Q: What chemical problem does this site on the target, a glutaredoxin-like protein from the sponge Heteroscleromorpha, pose for a nanobody? These are the two sequences, each numbered sequentially from its first residue.

Target: MAARFLSSFSRQLPVLTFFTKQGGCSLCEEARTILDKYKDQFVYEEVCIDTSEGAKWYEAYKHDIPVLHINGRYLMKHRINEDKLLEALSSK

Starting nanobody: QVQLVESGGGLVQAGGSLRLSCAASGSISDNYIMGWYRQAPGKQRELVATIASNDDIDYADSVKGRFTISRDNAKNTVYLQMNSLKPEDTAVYYCRHIAFTVTDHDDYWGQGTQVTVSS

Computed backbone of the complex, before any changes:
């Protein structure tokens, strides 16, 4: 009973979407370093806007990367505010 | 659909100030980014300042401390206060509104307003 409860709670982790590009993005690497610290608190999804898979986001975000969404909603961009990130991750 | 109307551009001497306004109309979602981008002759368009529906604010490094973005939710209007203007701030300034759905987005641009800073 308790183990199934805990397993169900862990499956409700928010989906964090990280919009990035393949090369030449120092802000993206800084953001990635911060995100790694909290990787157990979200389901990680990456969108590379300069690939075919992420191309629909290229015109939207080419001037704004890196961008974070949480559960499909815009959260922040460029530099990660860790306090705001932790606050968003602890909200359900 | 969202429509954007910009105003407040013009010619100003270096060291001066201007205030840009961008009024949004139509169906304004609760999940968006709105703000200002600029394009100088021969250069790529660049972010200047944005404010999101969750009040997240972002500035280009080149304008931090000189420009301030703000929003009047009752009027669906975003303002860019530009102080200590420099000749390198000369550009067409575009208002932008990006509205998000869960998996996609709609991107809206104004027609642009010219800002010219004379030395």
């Amino acid at each position: 009973m308790a183990a199934r409860f805990l397993s169900s709670f862990s499956r409700q982790l928010p989906v964090l979407t990280f919009f990035t590009k393949q090369g030449g993005c120092s802000l993206c690497e800084e953001a990635r370093t911060i995100l790694d610290k909290y990787k157990d608190q979200f389901v990680y999804e990456e969108v590379c806007i300069d690939t075919s898979e992420g191309a629909k986001w290229y015109e939207a975000y080419k001037h704004d990367i890196p961008v974070l969404h949480i559960n499909g909603r815009y959260l922040m961009k460029h530099r990660i505010n860790e306090d705001k990130l932790l606050e968003a991750l602890s909200s359900k | 659909q969202v429509q954007l109307v910009e105003s407040g551009g013009g010619l100003v001497q270096a060291g001066g100030s201007l205030r840009l306004s961008c009024a949004a109309s139509g169906s304004i979602s609760d999940n968006y980014i709105m703000g200002w981008y600029r394009q100088a002759p021969g250069k790529q368009r660049e972010l200047v300042a944005t404010i999101a529906s969750n009040d997240d604010i972002d500035y280009a490094d080149s304008v931090k401390g000189r420009f301030t973005i703000s929003r009047d939710n009752a009027k669906n209007t975003v303002y860019l206060q530009m102080n200590s203007l420099k000749p390198e701030d000369t550009a067409v300034y575009y208002c932008r509104h990006i509205a998000f759905t869960v998996t996609d987005h709609d991107d809206y641009w104004g027609q642009g307003t010219q800002v010219t800073v004379s030395s």

A: The site is mixed, so no single kind of side chain can cover it. One part is a strand with basic side chains (the target's Arg73 and Lys77) around an aromatic one, Tyr74, and with backbone groups open to hydrogen bonding. The other is a helix offering Trp57, Ala60 and Tyr61, with the acidic Asp64 in the loop beyond. A binder has to match charge, fill greasy patches and satisfy polar backbone, all at once. In the starting model, CDR1 and CDR2 of the nanobody lie mostly along the strand, while CDR3 covers the helix. All of this is computed, structures and effects alike, and experiments could disagree.

Q: Start with CDR3 of the binder. What does R96S do?

A: R96S is predicted to be harmful, so the starting design remains the incumbent. The binder's Arg96 hydrogen-bonds through its side chain to the backbone of the target's Glu59 and Ala60, packs against Ala60 and forms a salt bridge with Asp64. Ser96 keeps no steady contact. The binder's Ile98 now packs on Ala60, which doesn't make up for the loss. Serine is probably too short, and it has no charge to offer Asp64.

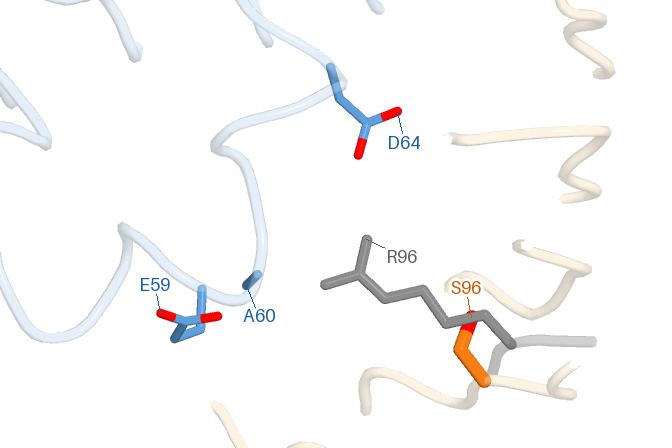
R96S, with the old side chain in gray, the new one in orange and the target's Glu59, Ala60 and Asp64 in blue. Here and below, any dashes link polar atoms that lie close in one sampled model; the text follows the consensus of the predictions, so the two can differ.

Q: In CDR1, what about N31D?

A: N31D is predicted to be helpful, and the variant becomes the incumbent. The listed contacts don't change: Asn31 and Asp31 both pack on the target's Arg73, and both hydrogen-bond through the side chain to the backbone of Tyr74. What changes is the charge. Aspartate is negative and sits against a positive arginine, which is the likely reason for the gain.

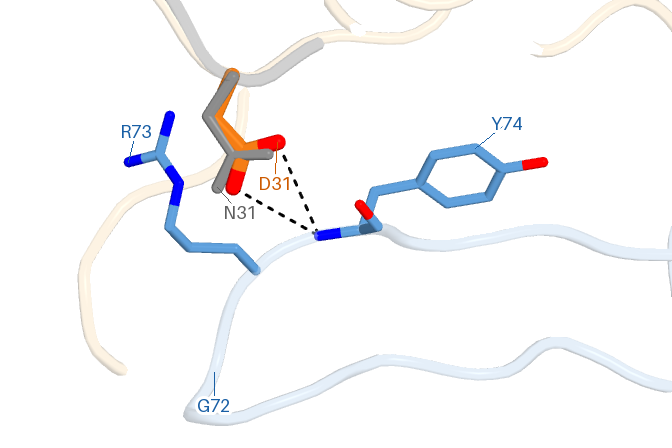
N31D beside the target's Gly72, Arg73 and Tyr74.

Q: And D55I, in CDR2?

A: D55I is predicted to be harmful, and the incumbent stays. Neither Asp55 nor Ile55 has a steady contact with the target. The only other change is that the binder's Lys64 no longer sits close to the like-charged Arg79 of the target, which should be a relief if anything. The contacts don't explain this result.

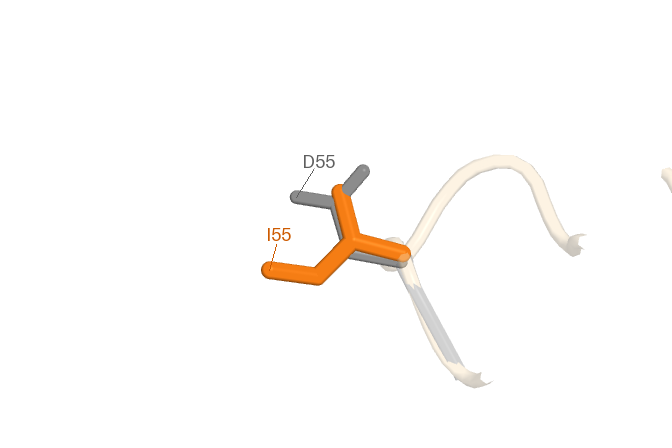
D55I in CDR2, with no target residue close enough to be drawn.

Q: Next, a pair: D30Y in CDR1 with D58N in CDR2.

A: D30Y/D58N is predicted to be harmful, so neither mutation is kept. Asp30 has a backbone hydrogen bond and a salt bridge with the target's Arg73; Tyr30 still hydrogen-bonds to Arg73 and packs on it, but has no charge to pair. Asp58 packs on Lys77 and His78, with a salt bridge to the first and a hydrogen bond to the second, whereas Asn58 only packs on Lys77. Two acids are lost beside basic residues, a plausible cause, but the pair can't show which loss matters more.

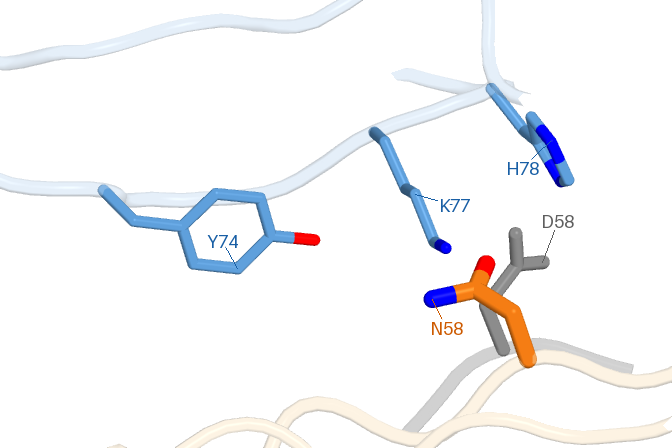
D58N, one of the two mutations in this variant, near the target's Tyr74, Lys77 and His78.

Q: Another pair, both in CDR3: R96M with F100N?

A: R96M/F100N is predicted to be very harmful, and the incumbent stays. Arg96 holds the backbone of Glu59 and Ala60 and pairs with Asp64, while Phe100 packs among the target's Trp57, Tyr61, His69 and Tyr74. The variant's binding pose can't be predicted with confidence, so its new contacts can't be read. Methionine lacks arginine's charge, and asparagine is a polar group where a greasy ring sat; either or both could be to blame.

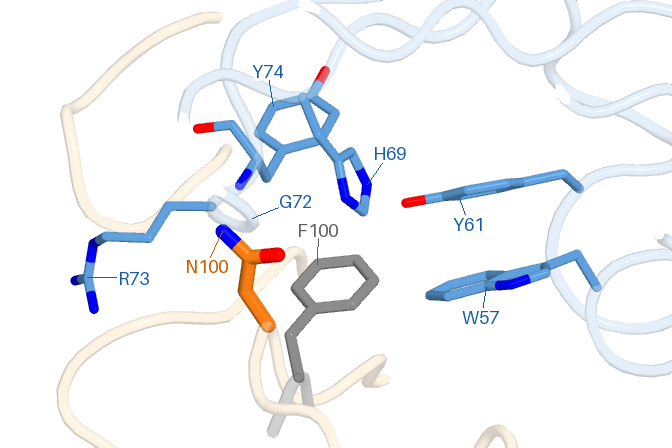
F100N laid onto the earlier design's pose, near the target's Trp57, Tyr61, His69, Gly72, Arg73 and Tyr74.

Q: Further along CDR3, what does H105Y do?

A: H105Y is predicted to be helpful, and it joins N31D in the incumbent. His105 packs on the target's Trp57 and Ala60. Tyr105 keeps that packing and adds side-chain hydrogen bonds to the backbone of Lys56 and Ala60. Tyrosine suits this spot, it seems, because it brings a larger aromatic ring and a polar hydroxyl together.

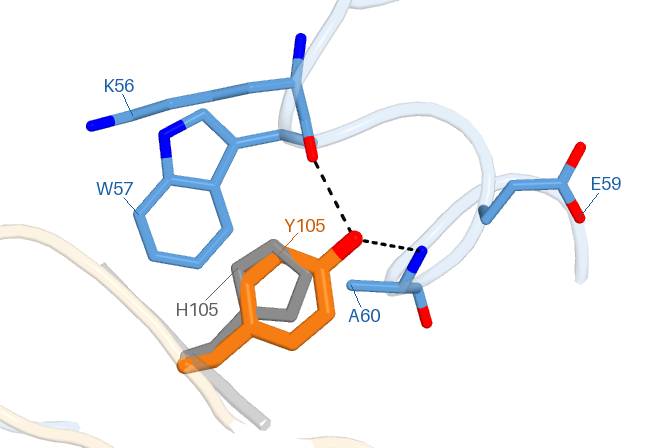
H105Y against the target's Lys56, Trp57, Glu59 and Ala60.

Q: A small change in CDR2: A52T?

A: A52T is predicted to be very harmful, and Ala52 stays. Alanine packs on the target's Tyr74. With threonine there, no reliable pose emerges, so the contacts after the change are unknown. Threonine is bulkier and more polar, and the likeliest reading is that the space beside Tyr74 is too tight for it.

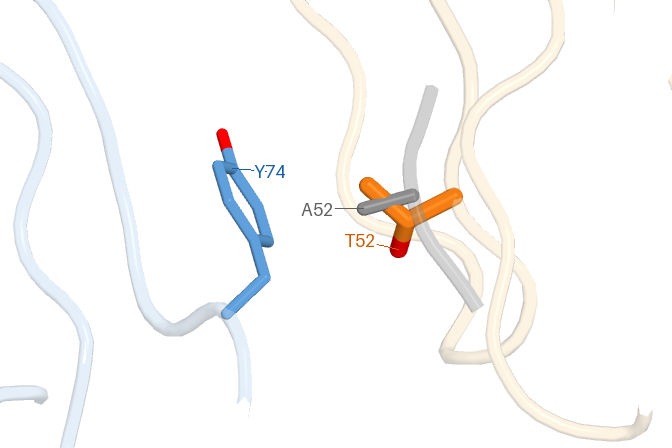
A52T next to the target's Tyr74.

Q: Back to position 31, now an aspartate. What of D31T?

A: D31T is predicted to be harmful, and the incumbent keeps Asp31. That aspartate packs on Arg73 and hydrogen-bonds to the backbone of Tyr74; Thr31 makes only a slight contact with Arg73. Neighbors suffer too: the binder's Asp30 loses its backbone hydrogen bond and its salt bridge with Arg73, and Ile33 no longer packs on Lys77. Threonine's lack of charge beside Arg73 probably contributes.

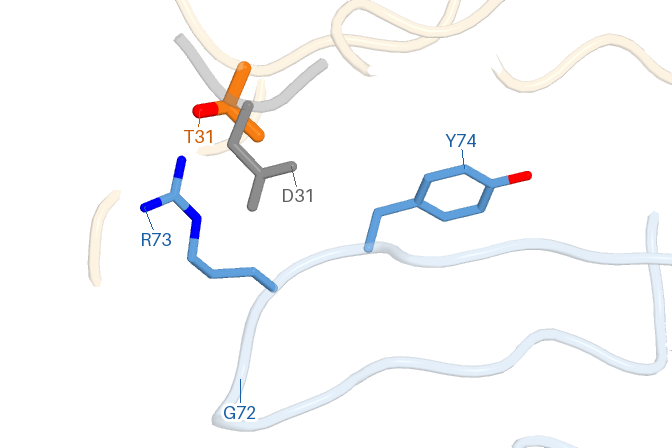
D31T beside the target's Gly72, Arg73 and Tyr74.

Q: What about D58Y in CDR2?

A: D58Y is predicted to be very harmful, so Asp58 remains. Tyr58 still packs on the target's Lys77 and His78 and still hydrogen-bonds to His78, but the salt bridge with Lys77 is gone. So is the nearness of Asp58 to the like-charged Asp64, which ought to help. Elsewhere, the binder's Ile33 stops packing on Lys77, and Asp61 loses its salt bridge with Arg79. Tyrosine's bulk may be what disturbs these neighbors.

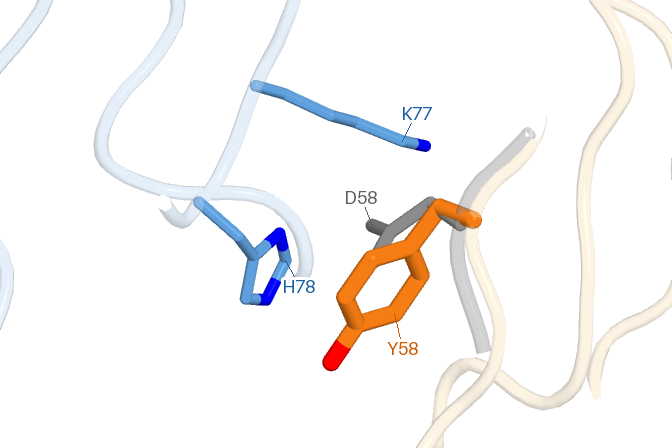
D58Y near the target's Lys77 and His78.

Q: Position 31 again, with D31S?

A: D31S is predicted to be very harmful, and the incumbent is unchanged. Asp31's packing on Arg73 and its hydrogen bond to the backbone of Tyr74 give way to marginal contact with those two residues. Serine is small and uncharged, so it probably can't replace what aspartate offers the arginine.

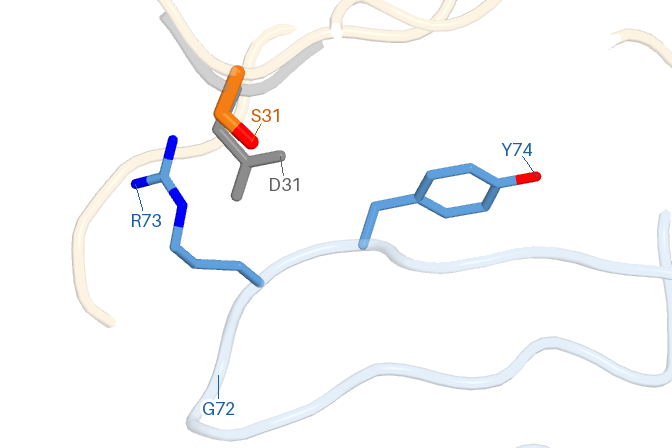
D31S beside the target's Gly72, Arg73 and Tyr74.

Q: Now a CDR3 pair, F100L with V102A.

A: F100L/V102A is predicted to be helpful, and both mutations enter the incumbent. Phe100 packs on the target's Trp57, Tyr61, His69 and Tyr74; Leu100 keeps only Trp57 and Tyr74. Val102 has no steady contact, and Ala102 just grazes Gly72. Around them, the binder's Ile33 moves its packing from Lys77 to Tyr61, Leu47 packs on Asp64, and Arg96 no longer packs on Ala60. The smaller side chains may let the neighbors settle better, but the pair doesn't show which mutation helps.

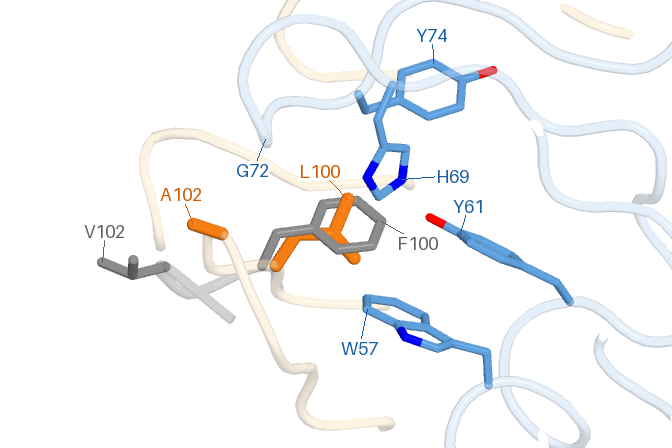
F100L and V102A near the target's Trp57, Tyr61, His69, Gly72 and Tyr74.

Q: And D31Q together with D58L?

A: D31Q/D58L is predicted to be very harmful, so both aspartates stay. Gln31 keeps the packing on Arg73 and the hydrogen bond to the backbone of Tyr74, but not the charge. Leu58 still packs on Lys77 and His78, without the salt bridge or the hydrogen bond. Arg96 regains its packing on Ala60, yet Asp30 loses its backbone hydrogen bond to Arg73, Ile33 leaves Tyr61 and Leu47 leaves Asp64. Losing two negative charges near basic residues may well matter, though the blame can't be divided.

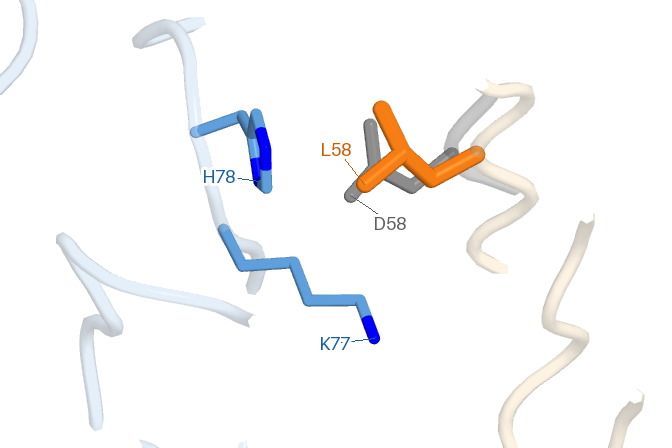
D58L, one of the two mutations in this variant, near the target's Lys77 and His78.

Q: In CDR2, what does N54V do?

A: N54V is predicted to be very harmful, and Asn54 stays. Its side chain hydrogen-bonds to the backbone of the target's Tyr74 and Leu75. Val54 packs on Tyr74 but can't form those bonds, which is the likely core of the problem. Asp56 gains a hydrogen bond to the backbone of Lys77, but the binder's Tyr37 loses its contacts with Asp64, and Arg45 its backbone hydrogen bond to His63.

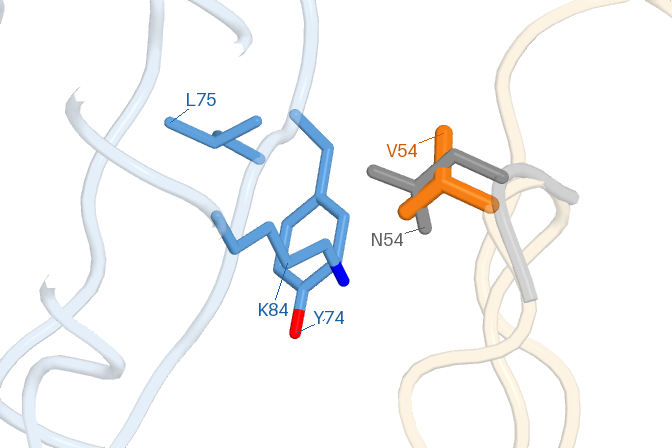
N54V near the target's Tyr74, Leu75 and Lys84.

Q: One more change at position 58: D58T?

A: D58T is predicted to be harmless, with no real change either way, so the incumbent keeps Asp58. Thr58 still packs on Lys77 and His78, but lacks the salt bridge to the first and the hydrogen bond to the second. It also removes a negative charge from near the target's Asp64. That relief may offset the lost bonds.

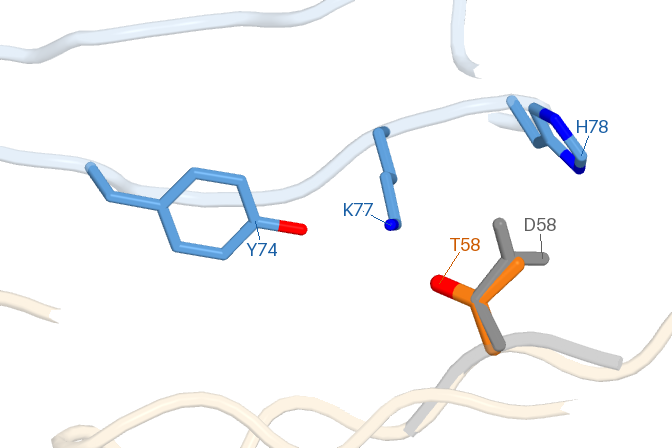
D58T near the target's Tyr74, Lys77 and His78.

Q: What about D56S in CDR2 with R96L in CDR3?

A: D56S/R96L is predicted to be very harmful, and the incumbent stays. Asp56 hydrogen-bonds to the target's Tyr74 and packs on Tyr74 and Met76. Arg96 bonds to the backbone of Glu59 and Ala60 and pairs with Asp64. The variant has no dependable pose, so its contacts can't be compared. Leucine can't replace arginine's charge, and serine is smaller than aspartate, but the two effects can't be separated.

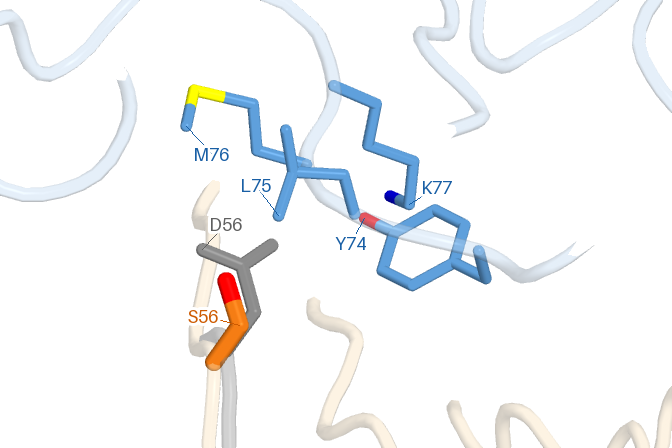
D56S laid onto the earlier design's pose, near the target's Tyr74, Leu75, Met76 and Lys77.

Q: And D31Y with R96A?

A: D31Y/R96A is predicted to be very harmful, and neither mutation is kept. Asp31 sits against Arg73 and bonds to the backbone of Tyr74; Arg96 holds the helix backbone and Asp64. Here too the modelled pose is too uncertain to read. Both mutations remove a charge that faces its opposite on the target, a likely cause, though their shares are unknown.

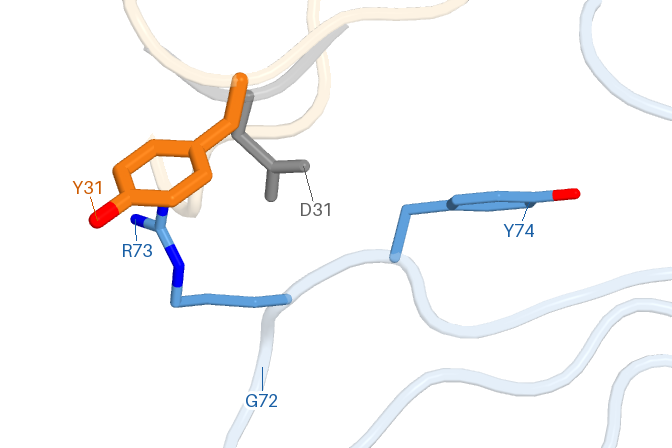
D31Y laid onto the earlier design's pose, near the target's Gly72, Arg73 and Tyr74.

Q: Which design is the overall best, then?

A: The incumbent carrying N31D, H105Y, F100L and V102A. It is predicted to be far better than the starting design, and its modelled interface is confident.

Final nanobody: QVQLVESGGGLVQAGGSLRLSCAASGSISDDYIMGWYRQAPGKQRELVATIASNDDIDYADSVKGRFTISRDNAKNTVYLQMNSLKPEDTAVYYCRHIALTATDYDDYWGQGTQVTVSS

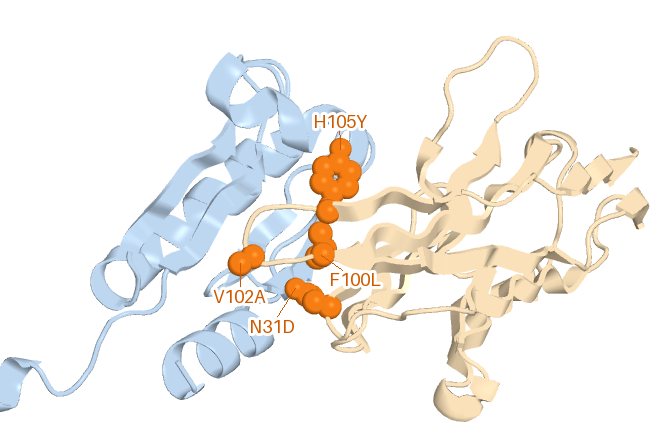
The whole final complex, with the target in pale blue, the binder in pale orange and the side chains that differ from the start as orange spheres.

Q: So what does this target want from a binder?

A: The predictions favor matching each part of the site with its own chemistry. Facing the target's Arg73, position 31 wants aspartate: asparagine is predicted to be weaker, threonine and serine weaker still than aspartate, and glutamine and tyrosine fail in pairs. Asp30 also pairs with Arg73, though its one replacement came alongside another mutation.

Along the strand, position 54 wants a side chain that can hydrogen-bond to the backbone, as asparagine does, and position 52 wants something as small as alanine. Position 58 tolerates aspartate or threonine, so its salt bridge isn't essential, but tyrosine there is best avoided. Asp56 is probably worth keeping, on evidence from a pair only.

Over the helix, position 96 wants arginine, long and positive, to reach the backbone and Asp64. Serine alone is predicted to be harmful, and methionine, leucine and alanine all appear in failed pairs. Position 105 favors tyrosine, which both packs and hydrogen-bonds. Position 100 seems to want a greasy side chain: leucine does well alongside V102A, while asparagine appears in a failed pair.

What to avoid is trading away a charge that faces its opposite, putting bulk where the fit is tight, or leaving backbone bonds unmet. D55I is a caution as well: a position without contacts isn't necessarily free to change.